Side-chain substitutions in a minibinder against a MAGE domain-containing protein

The target was a MAGE domain-containing protein from Eutheria.

Target sequence: MSHSQKRQHSKNKQGLVDTEVPAAGTSEVSDPGACSSTALAAASTSTPGEGSRYKEEEVPSTSRKSPESEALLGDTLDKKVVDLVQFLSVKYITKKPITKAEMLKMAGKEYEDQFPVIFKKACECLEVVFGIDVKKVDPASHSYVLTKTLDLTYDGILSDDQGIPKTGFLILILGVIFIEGNRVPEEKLWEVLNMIGVYSGTKDFLYGEPRKFITKDLVQEGYLDYQQVPNSDPPCYEFLWGPRAYAETSKMKVLKFFAKVNGVDASAFPPWYEEALRDEEERARARIAATGGTTA

Starting binder sequence: SSKKKLILILFQFMYKLPTTELLLMMAKKEKDERGGKDPELDAVIRKYERIIRELEREIAETEREIAEVEAAEAQ

Co-folded model of the target and the binder:
């Protein structure tokens, strides 16, 4: 019997998530800058409320907030999220570590109270869209490193062609193949991707040329197998996970990734969770056999 | 098979939503850098805002349909 230590290893991913960004209550975005939406608020506040305010001075200034003011504050924070995503992307491409101090300097020290929210959102974007994990490596100096999600070794930064990491898109494609039953006809894959606006005949800012990426690059890299459907006439083709996908990741890892994005546990998808568990057992047995394990 | 299709749709939309949100944020930032007057970028921004609203609605609907299927199976 083997304790399947690789499954215990997989749970170490909790370091990705739980302690890097404080809960919303500690980030305290309590004072939306009085400067935001001043033009919008000025038209509404110049006259009627003035007489009653000095009687209600203990009333929180939150009564001044309007949906437009909150939307403009959110837009301001969103711009900082973009700035941080772009900064971290450059650090990833140049393979440089990052400190919290560097990120605060880039964002502006006036945003220190909002930084946990900005950082959390930026990390979520990197993880889902680009397939980049932000891992804390030194609590004392608040140092971080950027690694590829799910231990994948490919990020799609191959050429002079915009250098945007495509590991997130790779993970999506692997997930679609898994959910469809571990093989998917090419026509069906495009049907699914078309639902989210990814088309084979177009050039996309984030994904470049999706058809080339899927049918050429990922196949050449060993992540996908592209083969004729057995006994098809006329010939039609299908995608499966390639040997590199099976070597670097697993059904359970991919399922857990999407469960995390959906805010649930992987067990919320019972037929696929059960298949992923069986796959983990098979992998554990194969690993024991390959090492010549003589003890059960 | 209808539950498999719903889950697949949910995975796609849950990926597409944050991707489109990032594209919207980038377009808004680029517009600000250009001084705020670019009809082509304005059209792109409106397109992404529309897509996001549609995705949020579709995600919520898909989640409800999955819950209904699961409730019927558990009876």
């Amino acid at each position: 019997m083997s304790h399947s230590q690789k499954r215990q290893h997989s749970k170490n991913k909790q370091g990705l998530v739980d302690t890097e960004v404080p809960a919303a209550g500690t980030s305290e975005v309590s004072d939306p800058g009085a400067c935001s939406s001043t033009a919008l608020a000025a038209a509404s506040t110049s006259t009627p409320g003035e007489g009653s305010r000095y009687k209600e001075e203990e009333v929180p200034s939150t009564s001044r907030k309007s949906p437009e003011s909150e939307a403009l504050l959110g837009d301001t924070l969103d711009k900082k999220v973009v700035d941080l995503v772009q900064f971290l992307s450059v650090k990833y491409i140049t393979k440089k570590p990052i400190t919290k101090a560097e990120m605060l300097k880039m964002a502006g020290k006036e945003y220190e109270d909002q930084f946990p929210v900005i950082f959390k959102k930026a990390c979520e974007c990197l993880e889902v869209v680009f397939g980049i994990d932000v891992k804390k490596v030194d609590p004392a100096s608040h140092s971080y490193v950027l690694t590829k999600t799910l231990d994948l070794t490919y990020d799609g930064i191959l050429s002079d062609d915009q250098g945007i990491p495509k590991t997130g898109f790779l993970i999506l494609i692997l997930g679609v193949i898994f959910i469809e039953g571990n093989r998917v006809p090419e026509e069906k894959l495009w049907e699914v991707l078309n639902m989210i606006g990814v088309y084979s005949g177009t050039k996309d800012f984030l994904y470049g040329e999706p058809r080339k990426f899927i049918t050429k690059d990922l196949v050449q890299e060993g992540y996908l197998d592209y083969q004729q459907v057995p006994n098809s006439d006329p010939p039609c083709y299908e995608f499966l996970w390639g040997p590199r996908a099976y070597a670097e990741t697993s059904k359970m890892k991919v399922l857990k990734f999407f469960a995390k994005v959906n805010g649930v546990d992987a067990s919320a998808f019972p037929p696929w969770y059960e298949e992923a568990l069986r796959d983990e057992e098979e992998r554990a047995r194969a690993r024991i056999a390959a090492t010549g394990g003589t003890t059960a | 098979s209808s539950k498999k299709k719903l889950i697949l749709i949910l995975f796609q939309f849950m990926y597409k939503l944050p991707t489109t949100e990032l594209l919207l944020m980038m377009a808004k930032k680029e517009k600000d850098e250009r001084g705020g007057k670019d009809p082509e970028l304005d059209a792109v921004i409106r397109k992404y805002e529309r897509i996001i609203r549609e995705l949020e609605r579709e995600i919520a609907e898909t989640e409800r349909e999955i819950a209904e299927v699961e409730a019927a199976e558990a009876q």

All structures and binding effects described here were predicted by computation, and none was measured in a laboratory.

1. With L8Q and F11K, predicted affinity fell sharply relative to the starting design. In the binder's first helix, Leu8 had lain against target Val176, Ile179 and Glu180, and Phe11 against Ile179, Phe258 and Phe269. The mutant could not be placed reliably on the target. Polar and charged groups probably suited this largely hydrophobic surface poorly, although the two effects could not be separated.

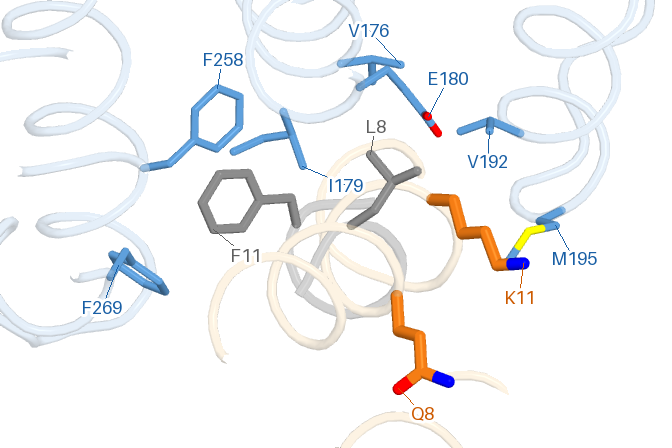
L8Q and F11K laid onto the earlier pose near target Val176, Ile179, Phe258 and Phe269, with old side chains gray, new ones orange and target residues blue. Dashes in these pictures mark polar contacts in a single prediction; the text goes by what most predictions agree on, which may be fewer bonds.

2. R46K and E49K together were predicted to be beneficial, and this mutant became the working design. Neither position, both in the second helix, touched the target steadily before or after, so any effect was probably indirect. The binder shifted: its Thr19 met target Leu206 and its Lys28 formed a salt bridge with Asp78, while its Tyr15 lost a hydrogen bond to Tyr207.

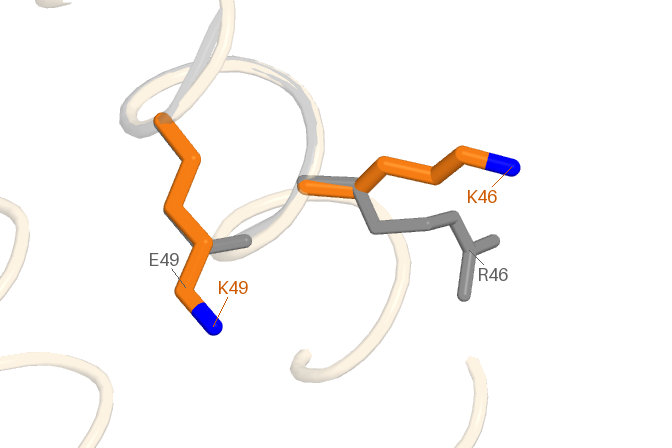
R46K and E49K, with the old binder laid onto the new pose and no target residue near enough to draw.

3. The I9M mutant was predicted to bind more tightly and was carried forward. This first-helix position rested on target Met195 both before and after, with some adjustment of the pose. Unbranched, flexible methionine may have fitted that neighbor more comfortably than β-branched isoleucine.

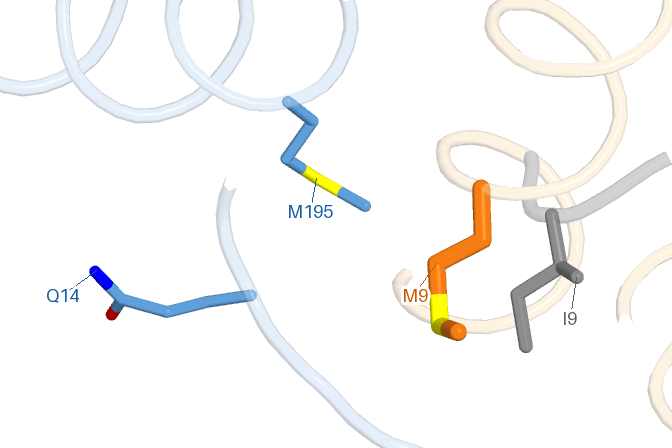
I9M beside target Gln14 and Met195.

4. Y15H with R57H raised predicted affinity, and both were kept. Binder Tyr15 had contacted target Gly168, Phe169, Leu172, Ile196 and Tyr207. The smaller histidine retained only Leu172 and Tyr207 but hydrogen-bonded to the latter, which may have outweighed the lost packing. Position 57 made no lasting contact in either form. As the pose shifted, binder Phe13 and Glu58 also reached Leu16 and Arg7 in the target's N-terminal segment. Neither substitution could be credited alone.

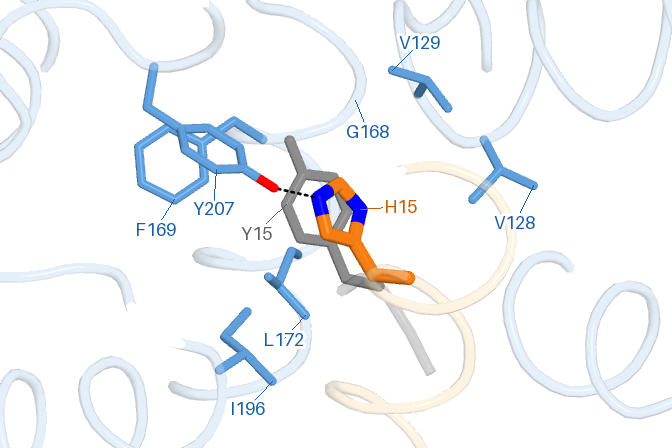
Y15H among target Gly168, Phe169, Leu172, Ile196 and Tyr207.

5. The pair L22Q and E58Q was predicted to be strongly deleterious and was discarded. Binder Leu22 had nestled against target Cys125, Val129 and Phe130, while Glu58 had formed a salt bridge with Arg7 and touched Leu16. No dependable model of the complex emerged. An amide on the nonpolar patch was the likelier cause, since the Arg7 bridge was later lost at no apparent cost (mutant 10).

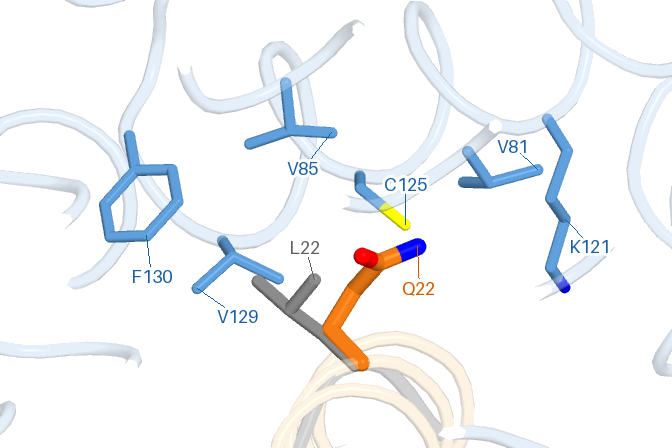
L22Q laid onto the earlier pose near target Cys125, Val129 and Phe130.

6. I51Y alone lowered predicted affinity greatly and was not retained. Ile51, in the binder's second helix, had touched target Asp18, whereas tyrosine found no stable partner. The binder moved, its Glu21 losing a salt bridge to target Lys121 and its Phe13 and Glu65 parting from Leu16 and Arg7. These peripheral losses hardly explained so large a fall; the bulky ring may have disturbed the binder's own packing.

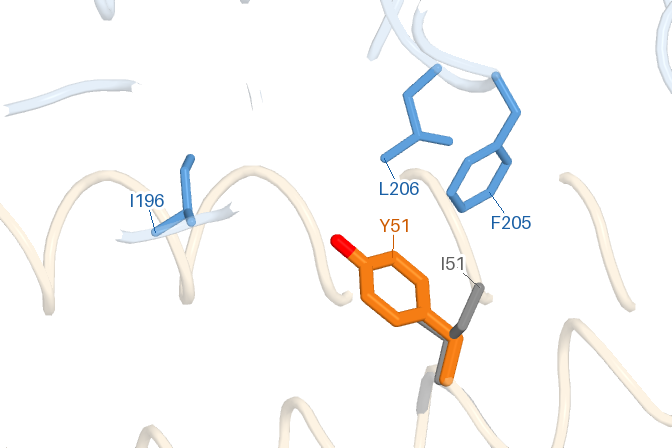
I51Y, with the old binder laid onto the new pose, near target Ile196, Phe205 and Leu206.

7. H57E combined with E63A was predicted to be neutral, so the working design stood. Binder position 57 stayed clear of the target, and alanine gave up only the grazing contact of Glu63 with target Asn262. Binder Glu21 gained packing on target Lys121. Both substituted positions appeared to contribute little to recognition.

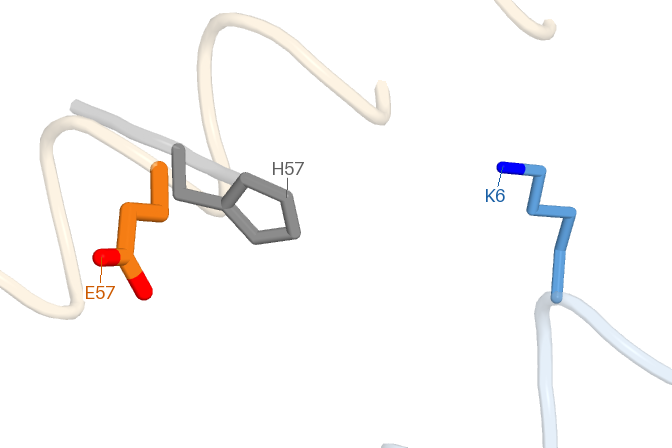
H57E near target Lys6.

8. The mutant bearing K47R and I51Y was predicted to bind far more weakly and was set aside. Binder Lys47 had only brushed target Glu20, and Ile51 had lain against Asp18; after substitution, the pose was too uncertain to interpret. I51Y, already unfavorable by itself, could account for the result.

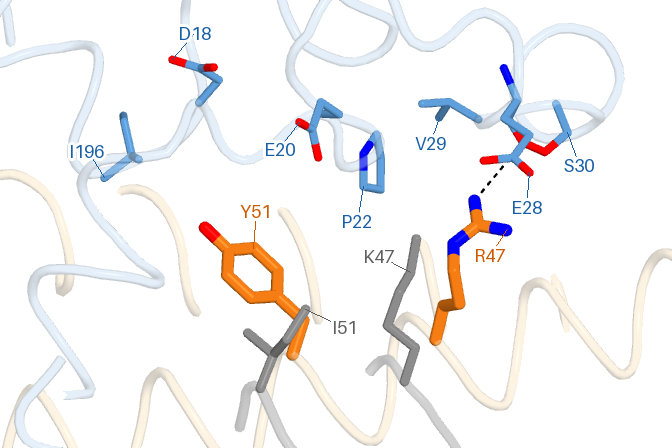
K47R and I51Y with nearby target residues, including Asp18, Glu20 and Ile196.

9. K5L and F11V left predicted affinity about the same and were not adopted. Binder Val11 kept target Ile179 and Phe258 but lacked the phenyl ring's reach to Phe269, and binder Met14 lost Asn262. Leu5, unlike the lysine it replaced, engaged target Ser4, Gln5 and Gln8, and binder Glu58 paired with target Lys11. Either a smaller hydrophobic group sufficed at position 11, or the new contacts offset its cost.

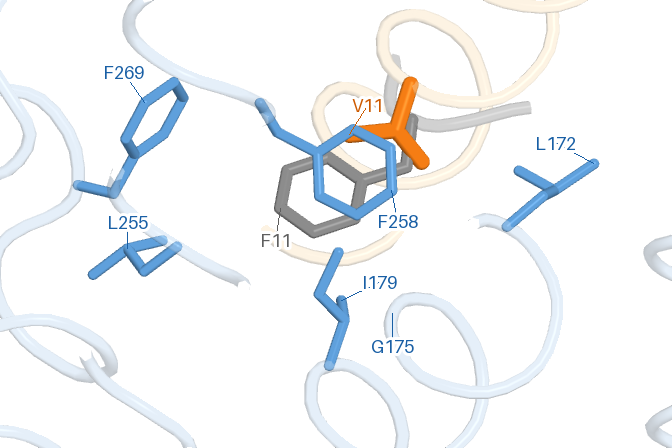
F11V among target Leu172, Ile179, Phe258 and Phe269.

10. The charge reversal E54K was predicted to be neutral and was not carried forward. Binder Glu54 had formed a salt bridge with target Lys13 and touched Leu16, and lysine did neither. Binder Glu58 and Glu65 also let go of target Arg7. These contacts with the N-terminal segment therefore seemed dispensable, perhaps because exposed ion pairs gain little over solvation by water.

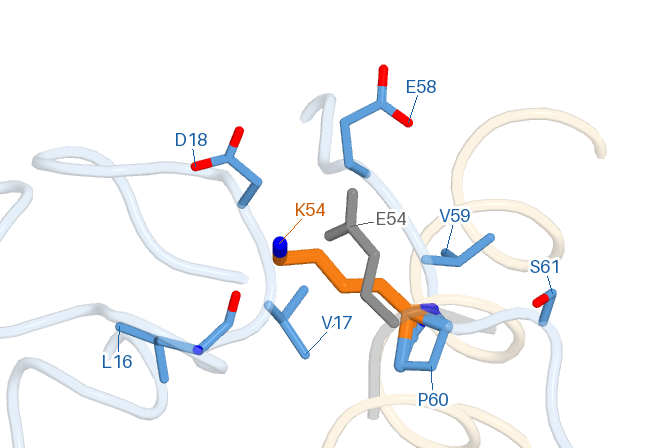
E54K near target Leu16, Val17 and Asp18.

11. Predicted affinity fell steeply with Q12F and I51Y, and the working design was unchanged. Binder Gln12 had hydrogen-bonded to the backbone of target Val192 and packed against Val192 and Ile196. Phenylalanine gave up that bond but extended the packing to Leu172, Val176 and Leu193. Tyr51 again lacked the Asp18 contact, and binder Ile7 left target Ile179. Because I51Y was unfavorable alone, the merit of Phe12 remained unresolved.

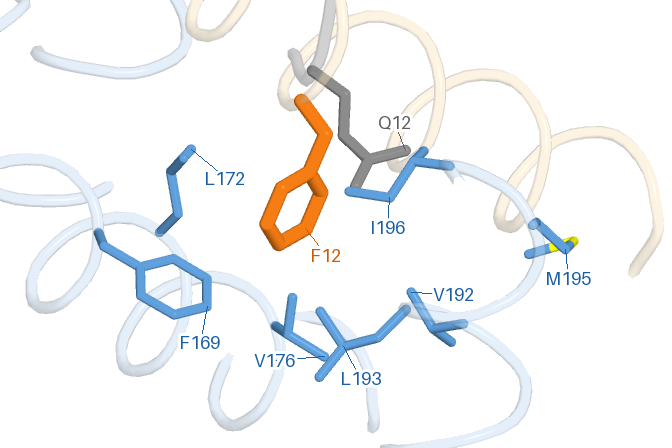
Q12F among target Leu172, Val176, Val192, Leu193 and Ile196.

12. P18H together with K47R was predicted to tighten binding, giving a new working design. Binder His18 leaned on target Val128 just as proline had, and Arg47 lost the faint contact of lysine with target Glu20. The pose shifted, but the contacts offered no clear explanation. Replacing proline restores a backbone NH and may have steadied the first helix, although P18H was never examined alone.

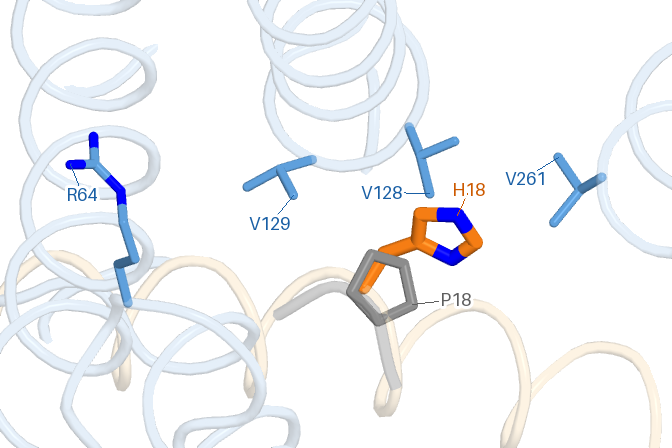
P18H near target Val128, Val129 and Val261.

13. F13V and E30L were jointly predicted to be highly deleterious and were dropped. Binder Phe13 had packed against target Ile196, a contact that the shorter valine did not maintain. Glu30 had been free of the target, but Leu30 met Pro271 in an altogether different pose. The loss of an aromatic anchor, a new hydrophobic spot, or both may have redirected the binder.

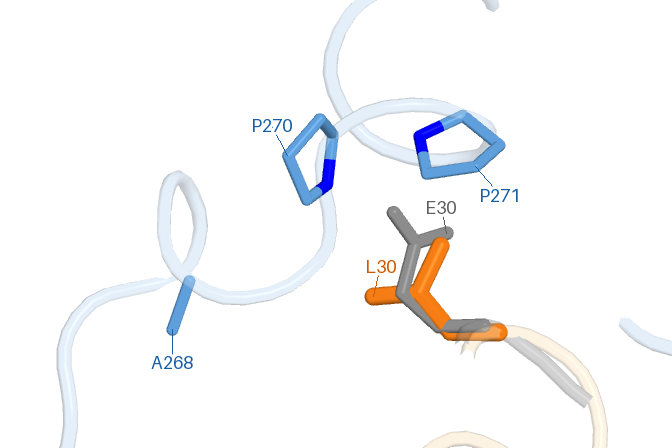
E30L, with the old binder laid onto the new pose, near target Ala268, Pro270 and Pro271.

14. Combining F11V with H15Q caused a large fall in predicted affinity, and neither was kept. Binder Val11 touched target Leu172 and Phe258 but lost Ile179 and Phe269. Gln15 merely skimmed its surroundings, without the hydrogen bond of histidine to target Tyr207. Despite some new packing elsewhere, binder Ile7 lost target Ile179 and Gln12 lost Val192. Since F11V had been tolerated alongside K5L, the likelier cause was H15Q or the weakening of both neighboring sites at once.

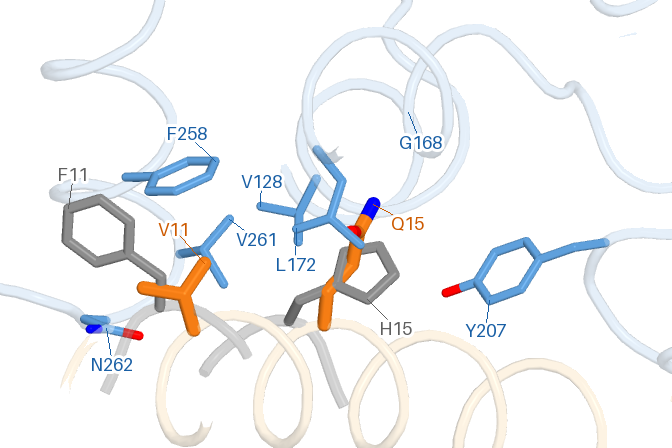
F11V and H15Q among target Leu172, Tyr207, Phe258 and Val261.

The best design overall was mutant 12, carrying I9M, Y15H, P18H, R46K, K47R, E49K and R57H. Its interface was modelled with confidence, and it was predicted to bind far more tightly than the starting design.

Final binder sequence: SSKKKLILMLFQFMHKLHTTELLLMMAKKEKDERGGKDPELDAVIKRYKRIIRELEHEIAETEREIAEVEAAEAQ

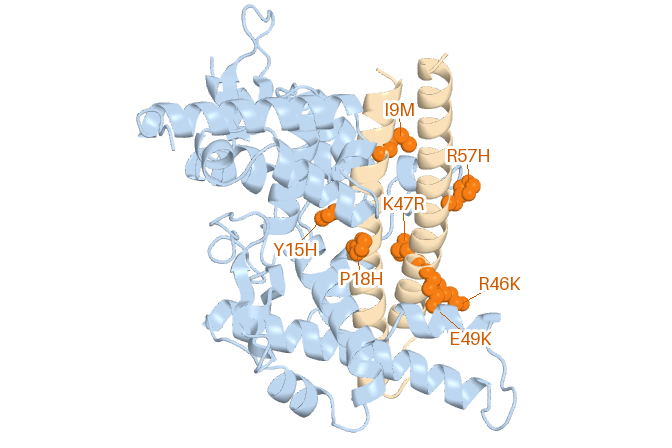
The final complex, with the target pale blue, the binder pale orange and side chains that differ from the start as orange spheres.

The predictions favored an interface carried by the binder's first helix, with hydrophobic side chains on the target's nonpolar patches. Ile7, Leu8 and Phe11 covered the surface around target Ile179, Met9 met Met195, Phe13 met Ile196, and Leu22 lay on Cys125, Val129 and Phe130. Polar groups belonged where they had partners: binder His15 hydrogen-bonded to target Tyr207, Lys4, Gln12 and Lys16 to the backbone of Glu180, Val192 and Ile196, and Lys29 paired with Asp83. Histidine was also accommodated at binder position 18, against target Val128.

The clearest single substitution to avoid was I51Y. On the weaker evidence of paired substitutions, the predictions also disfavored polar replacements at binder positions 8, 11 and 22, glutamine at 15, and a small residue at 13 combined with leucine at 30. Salt bridges from the second helix to the target's N-terminal segment appeared to add little.